User: Which residue stands out at this site?

Advisor: A strand phenylalanine, whose ring offers a hydrophobic surface near a helix bearing glutamates. The target is an iron-sulfur cluster assembly accessory protein from Bacteroidales, possibly a single domain of it. All structures and outcomes here are computed, not measured.

User: The binder is a nanobody, and both chains are numbered sequentially, without antibody numbering.

Target: MKLSEKAKKELTRVLDETGENANGIRIYNSQGCCGTSIQMDVASHAENGETAINIDGIDFYIENVLIETLTDVTLDHNGFGFLMNGLKKESGGCCC

Starting binder: EVQLVESGGGLVQAGGSLRLSCVASGIPIENKVLAWYRQPPGNERDWVATIVLKNTEYADSVKGRFTVSRDNAKNTLYLQMNSLEPEDTATYYCWDYFTGIWGQGTLVTVSS

Mutations are in the binder, and the parent sequence is the best design so far. Is V52A predicted to benefit engagement?

Advisor: No, it is inconsequential. In CDR2, Val52 rests against target Thr18 and Val42. Alanine reaches only Thr18, so the other contact appears dispensable.

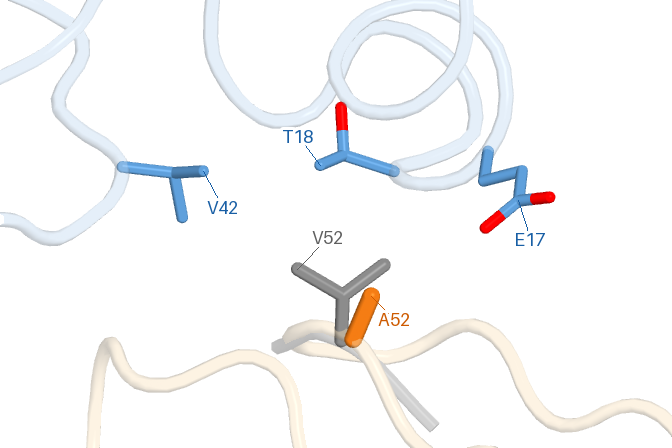
V52A beside target Glu17, Thr18 and Val42, with the old side chain gray, the new one orange and target residues blue. The close-ups each come from a single predicted structure, whose polar contacts are dashed; the text goes by what most predictions agree on, which may be fewer bonds.

User: Is the mutant with L53M, N55S, F98M and G100W an upgrade?

Advisor: No, more of a predicted sidegrade. Met53 adds target Thr18 and Ala22 to leucine's contacts, but Ser55 drops a hydrogen bond to Thr18's backbone. In CDR3, Met98 keeps target Ile25, Met40 and Phe82 while losing Asp41 and Val42, and Trp100 only grazes Phe82. Gains and losses may cancel.

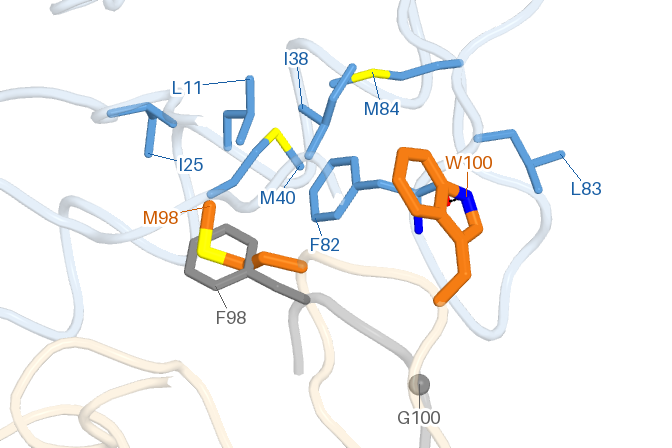
F98M and G100W near target Ile25, Met40 and Phe82.

User: If the parent sequence acquires N31L, V52I, Y97R and T99R, which way would binding move?

Advisor: Downward, the prediction says, with no reliable placement of the binder. Its Asn31 had a backbone hydrogen bond with target Val42, and its Tyr97 lay against target Val14 and Phe82. Arginine may suit that hydrophobic surface poorly, but no mutation can be singled out.

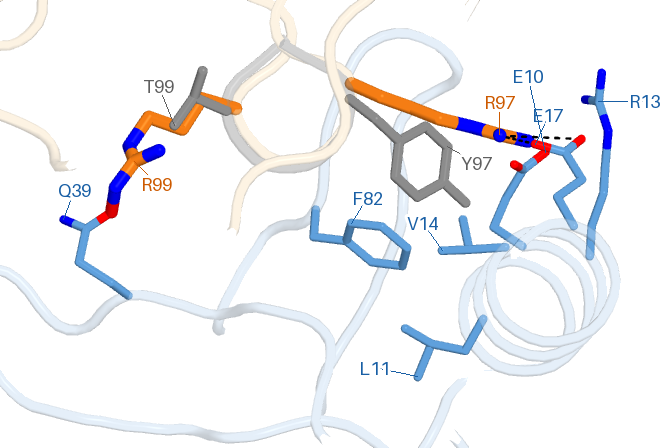
Y97R and T99R near target Glu10, Gln39 and Phe82.

User: Can Y97G be regarded as beneficial?

Advisor: No, it is predicted to be inconsequential. Tyrosine's packing and its hydrogen bond to target Glu10 disappear, and glycine merely brushes target Phe80, Gly81 and Phe82. The contacts don't explain why this costs so little.

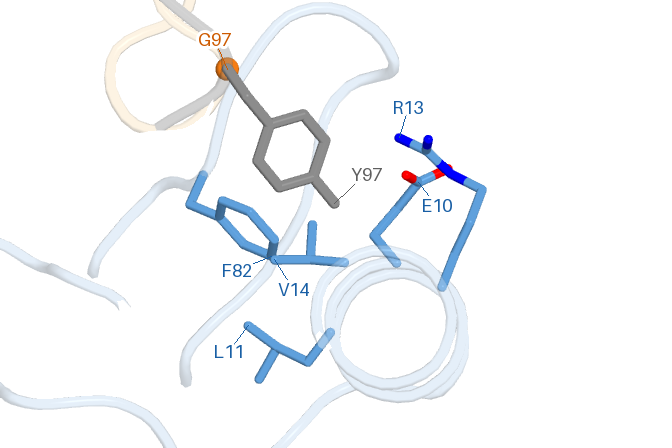
Y97G beside target Glu10, Val14 and Phe82.

User: Is N55K an upgrade?

Advisor: No, a sidegrade in the model. Asparagine's hydrogen bond to the target's Thr18 backbone goes, and lysine only skims target Glu17, forming no salt bridge despite the opposite charge.

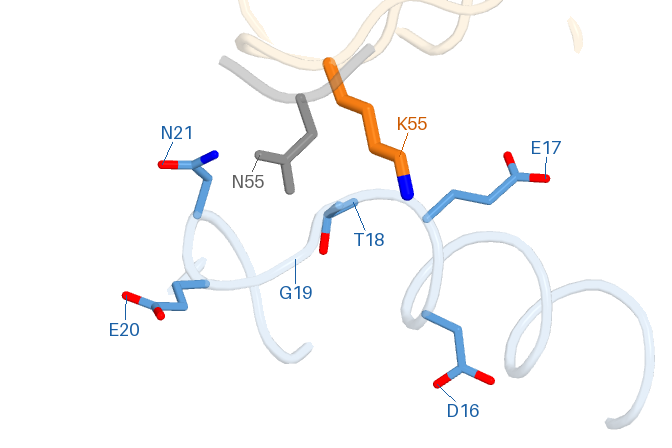
N55K near target Glu17 and Thr18.

User: Where would binding go with V52Y, N55L, Y97R and F98L?

Advisor: Downward, most likely, and no dependable pose emerges. Tyrosine may crowd the space by target Thr18 and Val42, while CDR3 loses both aromatic rings that met target Phe82. Y97R recurs, but again in company.

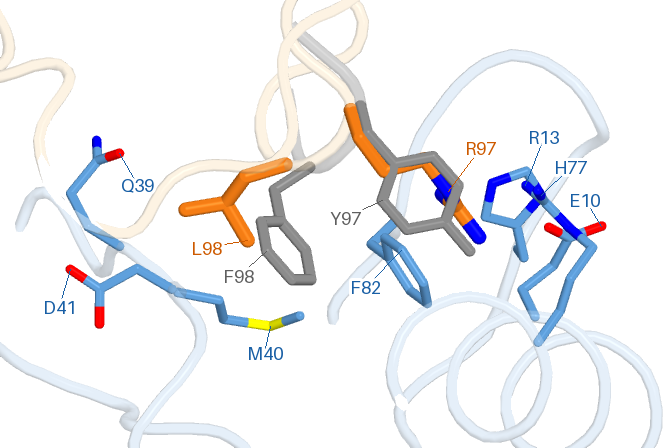
F98L and Y97R near target Glu10, Met40 and Phe82, with the mutant laid onto the parent's pose.

User: Does Y97I benefit engagement?

Advisor: No, its computed effect is inconsequential. Isoleucine gives up target Glu10 and Val14 but stays against Phe82, adding a backbone hydrogen bond with it. Binder Lys32 gains a salt bridge to target Asp41, and binder Trp95 engages target Phe80, perhaps compensating.

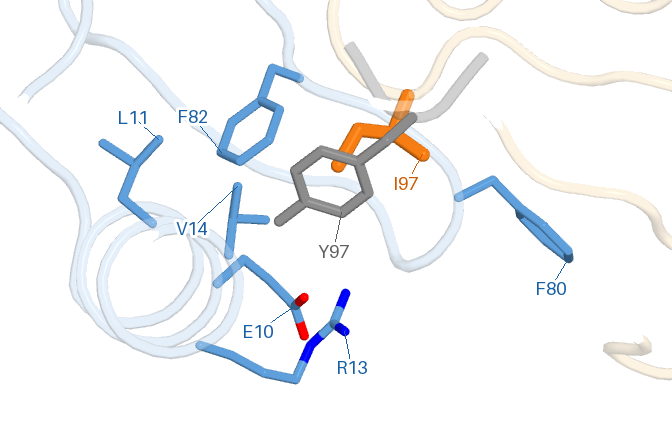
Y97I beside target Glu10, Val14, Phe80 and Phe82.

User: Is G26F an upgrade?

Advisor: Yes, a predicted upgrade, and it joins the parent sequence. This CDR1 glycine hardly reached target Ser30. Phe26 makes a backbone hydrogen bond to Ser30 and lies against target Gly32, whose lack of a side chain plausibly lets a flat ring approach closely.

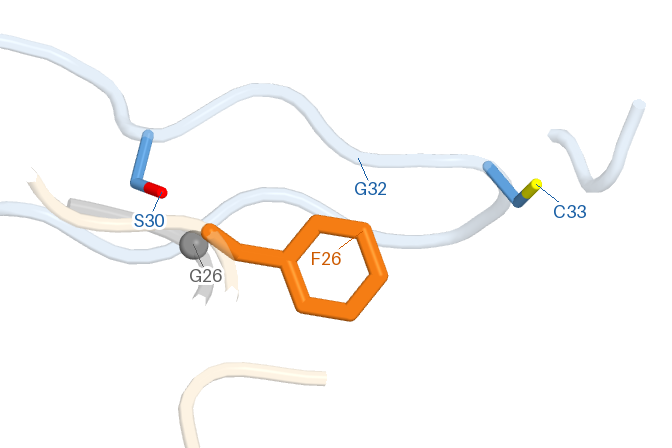
G26F near target Ser30, Gly32 and Cys33, with the old binder laid onto the new pose.

User: Suppose the parent sequence acquires L53I, D96A, Y97P and T99F. Which way would binding move?

Advisor: Sharply downward in the prediction, with no trustworthy pose. Binder Leu53 had met target Thr18, Asn21 and Val42, while Asp96 and Thr99 only grazed target Gln39. Since position 97 tolerated glycine and isoleucine, proline might be distorting the backbone, though any of these mutations could contribute.

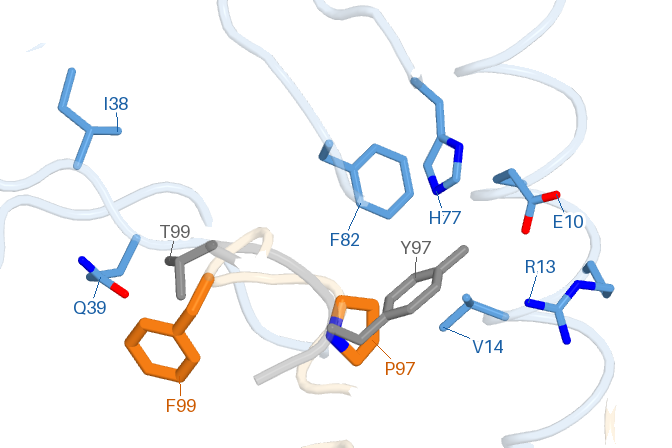
Y97P and T99F near target Val14, Gln39 and Phe82.

User: Can F26Y with Y97H be regarded as beneficial?

Advisor: No, the pair is predicted to be detrimental. His97 preserves tyrosine's contacts with target Glu10, Val14 and Phe82, but Tyr26 loses target Gly32 and the hydrogen bond to Ser30. That points toward the added hydroxyl at 26, without isolating it.

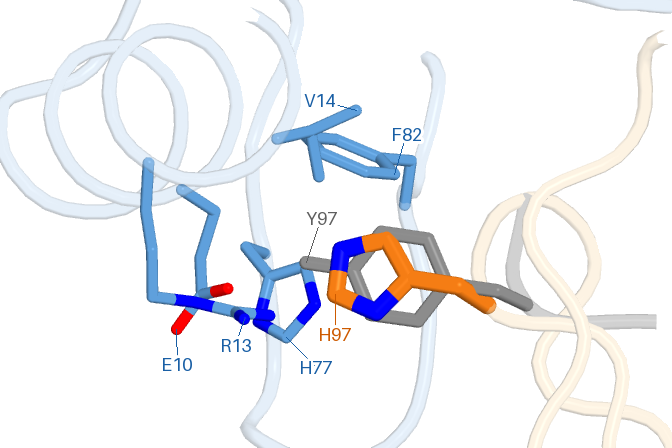
Y97H beside target Glu10, Val14 and Phe82.

User: Is N31V an upgrade?

Advisor: No, a large predicted downgrade, leaving the binder without a convincing pose. Asn31 in CDR1 sat against target Asp41 and Val42, pairing backbone to backbone with the latter. Valine has the same backbone groups, so its branched, nonpolar side chain presumably disturbs the loop's shape or its fit beside the aspartate.

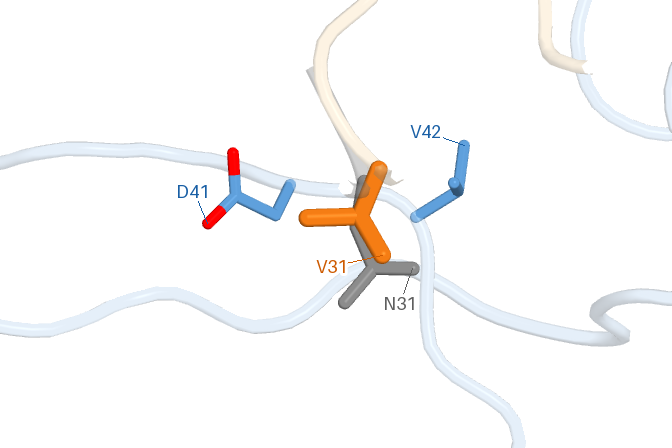
N31V beside target Asp41 and Val42.

User: Which way would K32R with N55T move binding?

Advisor: Strongly upward, by prediction, and both enter the parent sequence. Arg32 keeps lysine's hydrogen bonds to target Gln39 and the Met40 backbone, though it no longer leans on Asp41. Thr55 hydrogen-bonds to the backbone of target Glu17, which asparagine only skimmed in the parent. Binder Phe26 also reaches target Cys33, and binder Val33 meets target Val14. The credit can't be divided from this mutant.

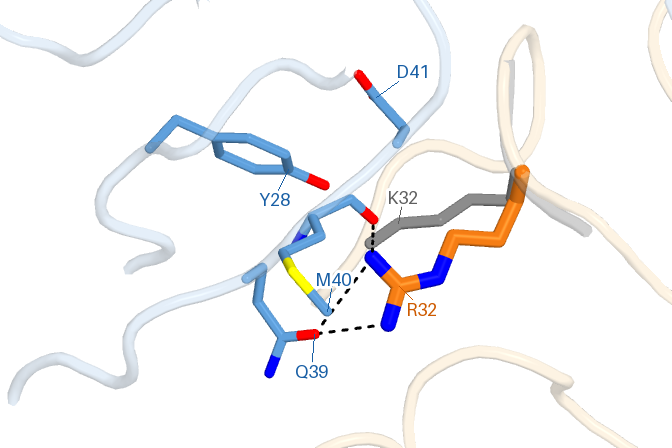
K32R near target Tyr28, Gln39, Met40 and Asp41.

User: Do I27V, V33Y, E57N and G100A together benefit engagement?

Advisor: Yes, they are predicted to be beneficial, and all are carried forward. Tyr33 keeps valine's contact with target Val14 and adds hydrogen bonds to Arg13 and Glu17, its ring and hydroxyl suiting this partly charged helix. Asn57 removes a negative charge near target Glu17. Val27 still rests on target Gln39, and Ala100 stays peripheral. Tyr33 and Asn57 are plausible contributors, though neither is tested alone.

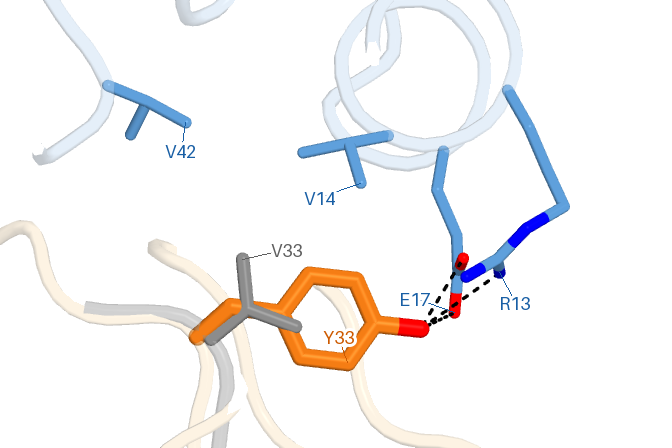
V33Y beside target Arg13, Val14 and Glu17.

User: Is T50K with F98Y an upgrade?

Advisor: No, a steep downgrade in the model, with no credible pose. Binder Phe98 nestled among target Ile25, Met40, Asp41, Val42 and Phe82, a mostly hydrophobic pocket where a hydroxyl may find no partner. Thr50 scarcely reached target Glu17, but a long, charged lysine there could also interfere.

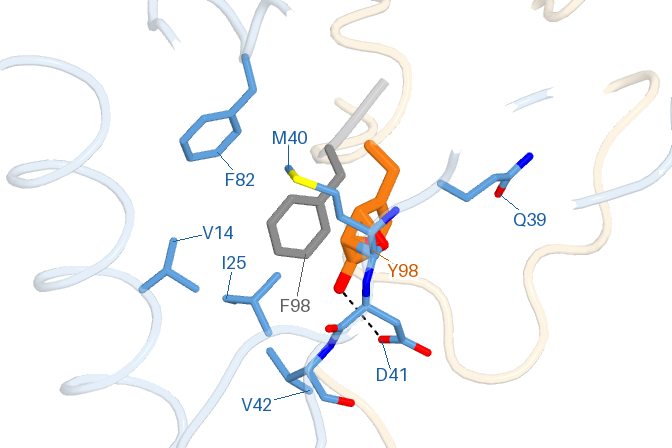
F98Y among target Ile25, Met40, Val42 and Phe82.

User: With F26G and V52I, where would binding go?

Advisor: Far downward, most likely. Gly26 makes a backbone hydrogen bond to target Ser30 but forfeits the ring's contacts, which in this parent are target Gly32 and Cys96. Ile52 keeps target Thr18 and Val42 and adds Glu17, yet binder Phe98 slips off target Ile25. Losing the ring fits the earlier G26F result, although isoleucine may share the blame.

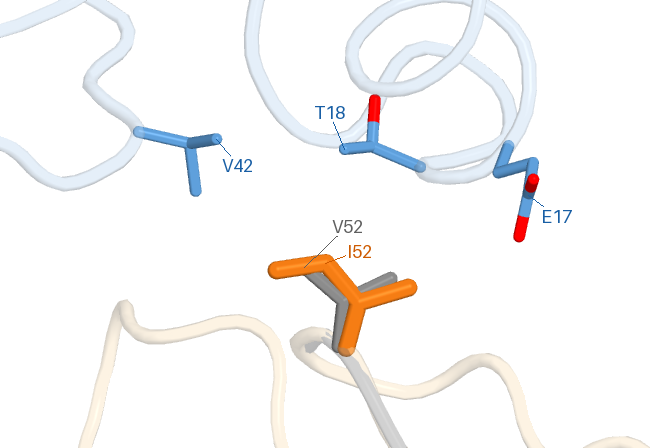
V52I beside target Glu17, Thr18 and Val42.

User: Can L53H with K54R be regarded as beneficial?

Advisor: No, it is predicted to be highly detrimental. His53 retains target Asn21 but loses leucine's contacts with Thr18 and Val42, and binder Phe98 loses Val42 too. Position 54 only grazes target Asn21 either way, so the likelier cause is a polar ring replacing a hydrophobic side chain at 53.

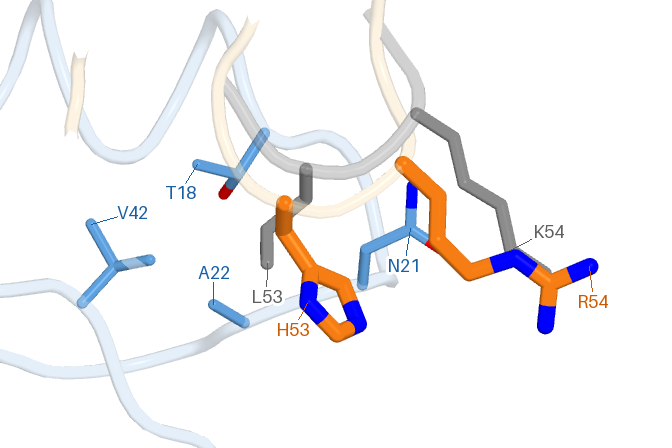
L53H and K54R near target Thr18, Asn21 and Val42.

User: Is the mutant with V27I, Y33E, T55N and Y97D an upgrade?

Advisor: No, a major predicted downgrade, with no settled pose. Positions 27 and 55 revert to their starting residues. Both tyrosines, which hydrogen-bonded to target Glu17 and Glu10 and shared Val14, become acids. Repulsion from those glutamates and lost packing are reasonable suspects.

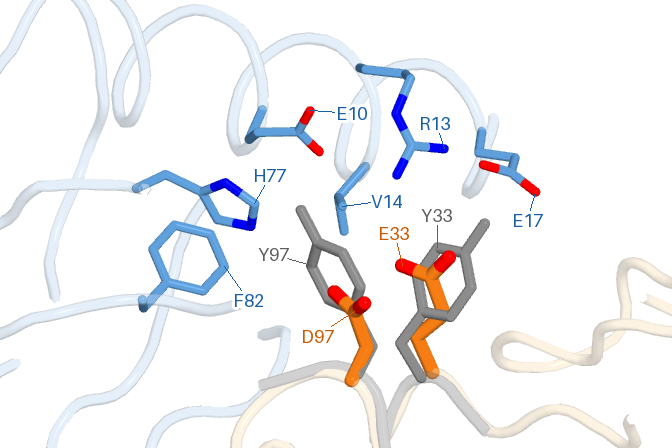
Y97D and Y33E near target Glu10, Val14 and Glu17, with the mutant laid onto the parent's pose.

User: If the parent sequence acquires R32K, which way would binding move?

Advisor: Steeply downward, the model indicates. Lysine keeps the hydrogen bonds to target Gln39 and the Met40 backbone but loses the one to Tyr28 that arginine makes in this parent. Binder Glu1 also loses its bond to Gln39. The charge is unchanged, so arginine's broader hydrogen-bonding group probably matters.

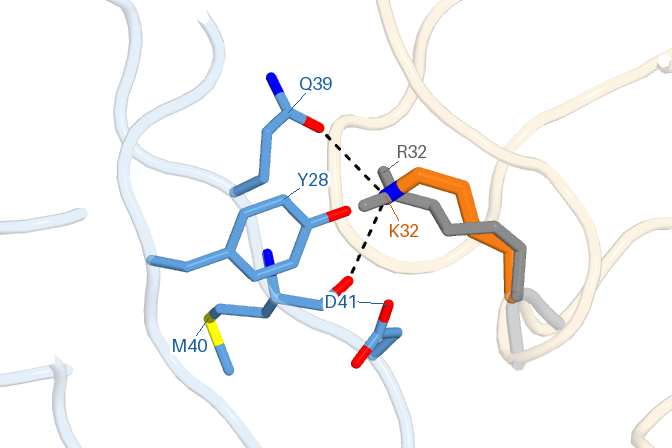
R32K near target Tyr28, Gln39 and Met40.

User: Which design comes out best overall?

Advisor: The one carrying G26F, I27V, K32R, V33Y, N55T, E57N and G100A. It is predicted to be far better than the start, with a confidently modelled interface.

Its sequence: EVQLVESGGGLVQAGGSLRLSCVASFVPIENRYLAWYRQPPGNERDWVATIVLKTTNYADSVKGRFTVSRDNAKNTLYLQMNSLEPEDTATYYCWDYFTAIWGQGTLVTVSS

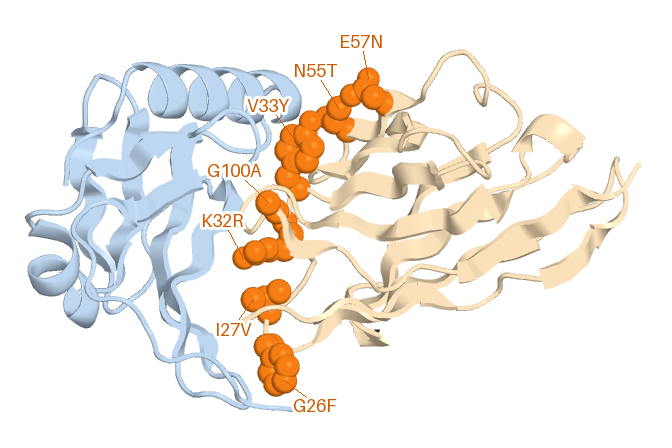
The whole final complex, with the target pale blue, the binder pale orange and side chains that differ from the start as orange spheres.

User: What does this target want from a binder?

Advisor: The predictions favor phenylalanine at binder position 26 against the target's Gly32 loop, asparagine at 31 beside Asp41 and Val42, and arginine at 32 bonding to Tyr28, Gln39 and Met40. Single mutations support each of these.

Evidence from combined mutations favors hydrophobic side chains at binder positions 98 and 53, with Phe98 in the pocket around target Ile25, Met40 and Phe82, and Leu53 against target Thr18 and Val42. Along the target helix, it favors binder Tyr33, Thr55 and a neutral residue at 57. Positions 52, 55 and 97 tolerated some substitutions in the starting design.

The predictions argue against valine at 31 and lysine at 32 and, less directly, against added hydroxyls at 26 or 98, histidine at 53, proline or arginine at 97, and acids facing target Glu10 and Glu17.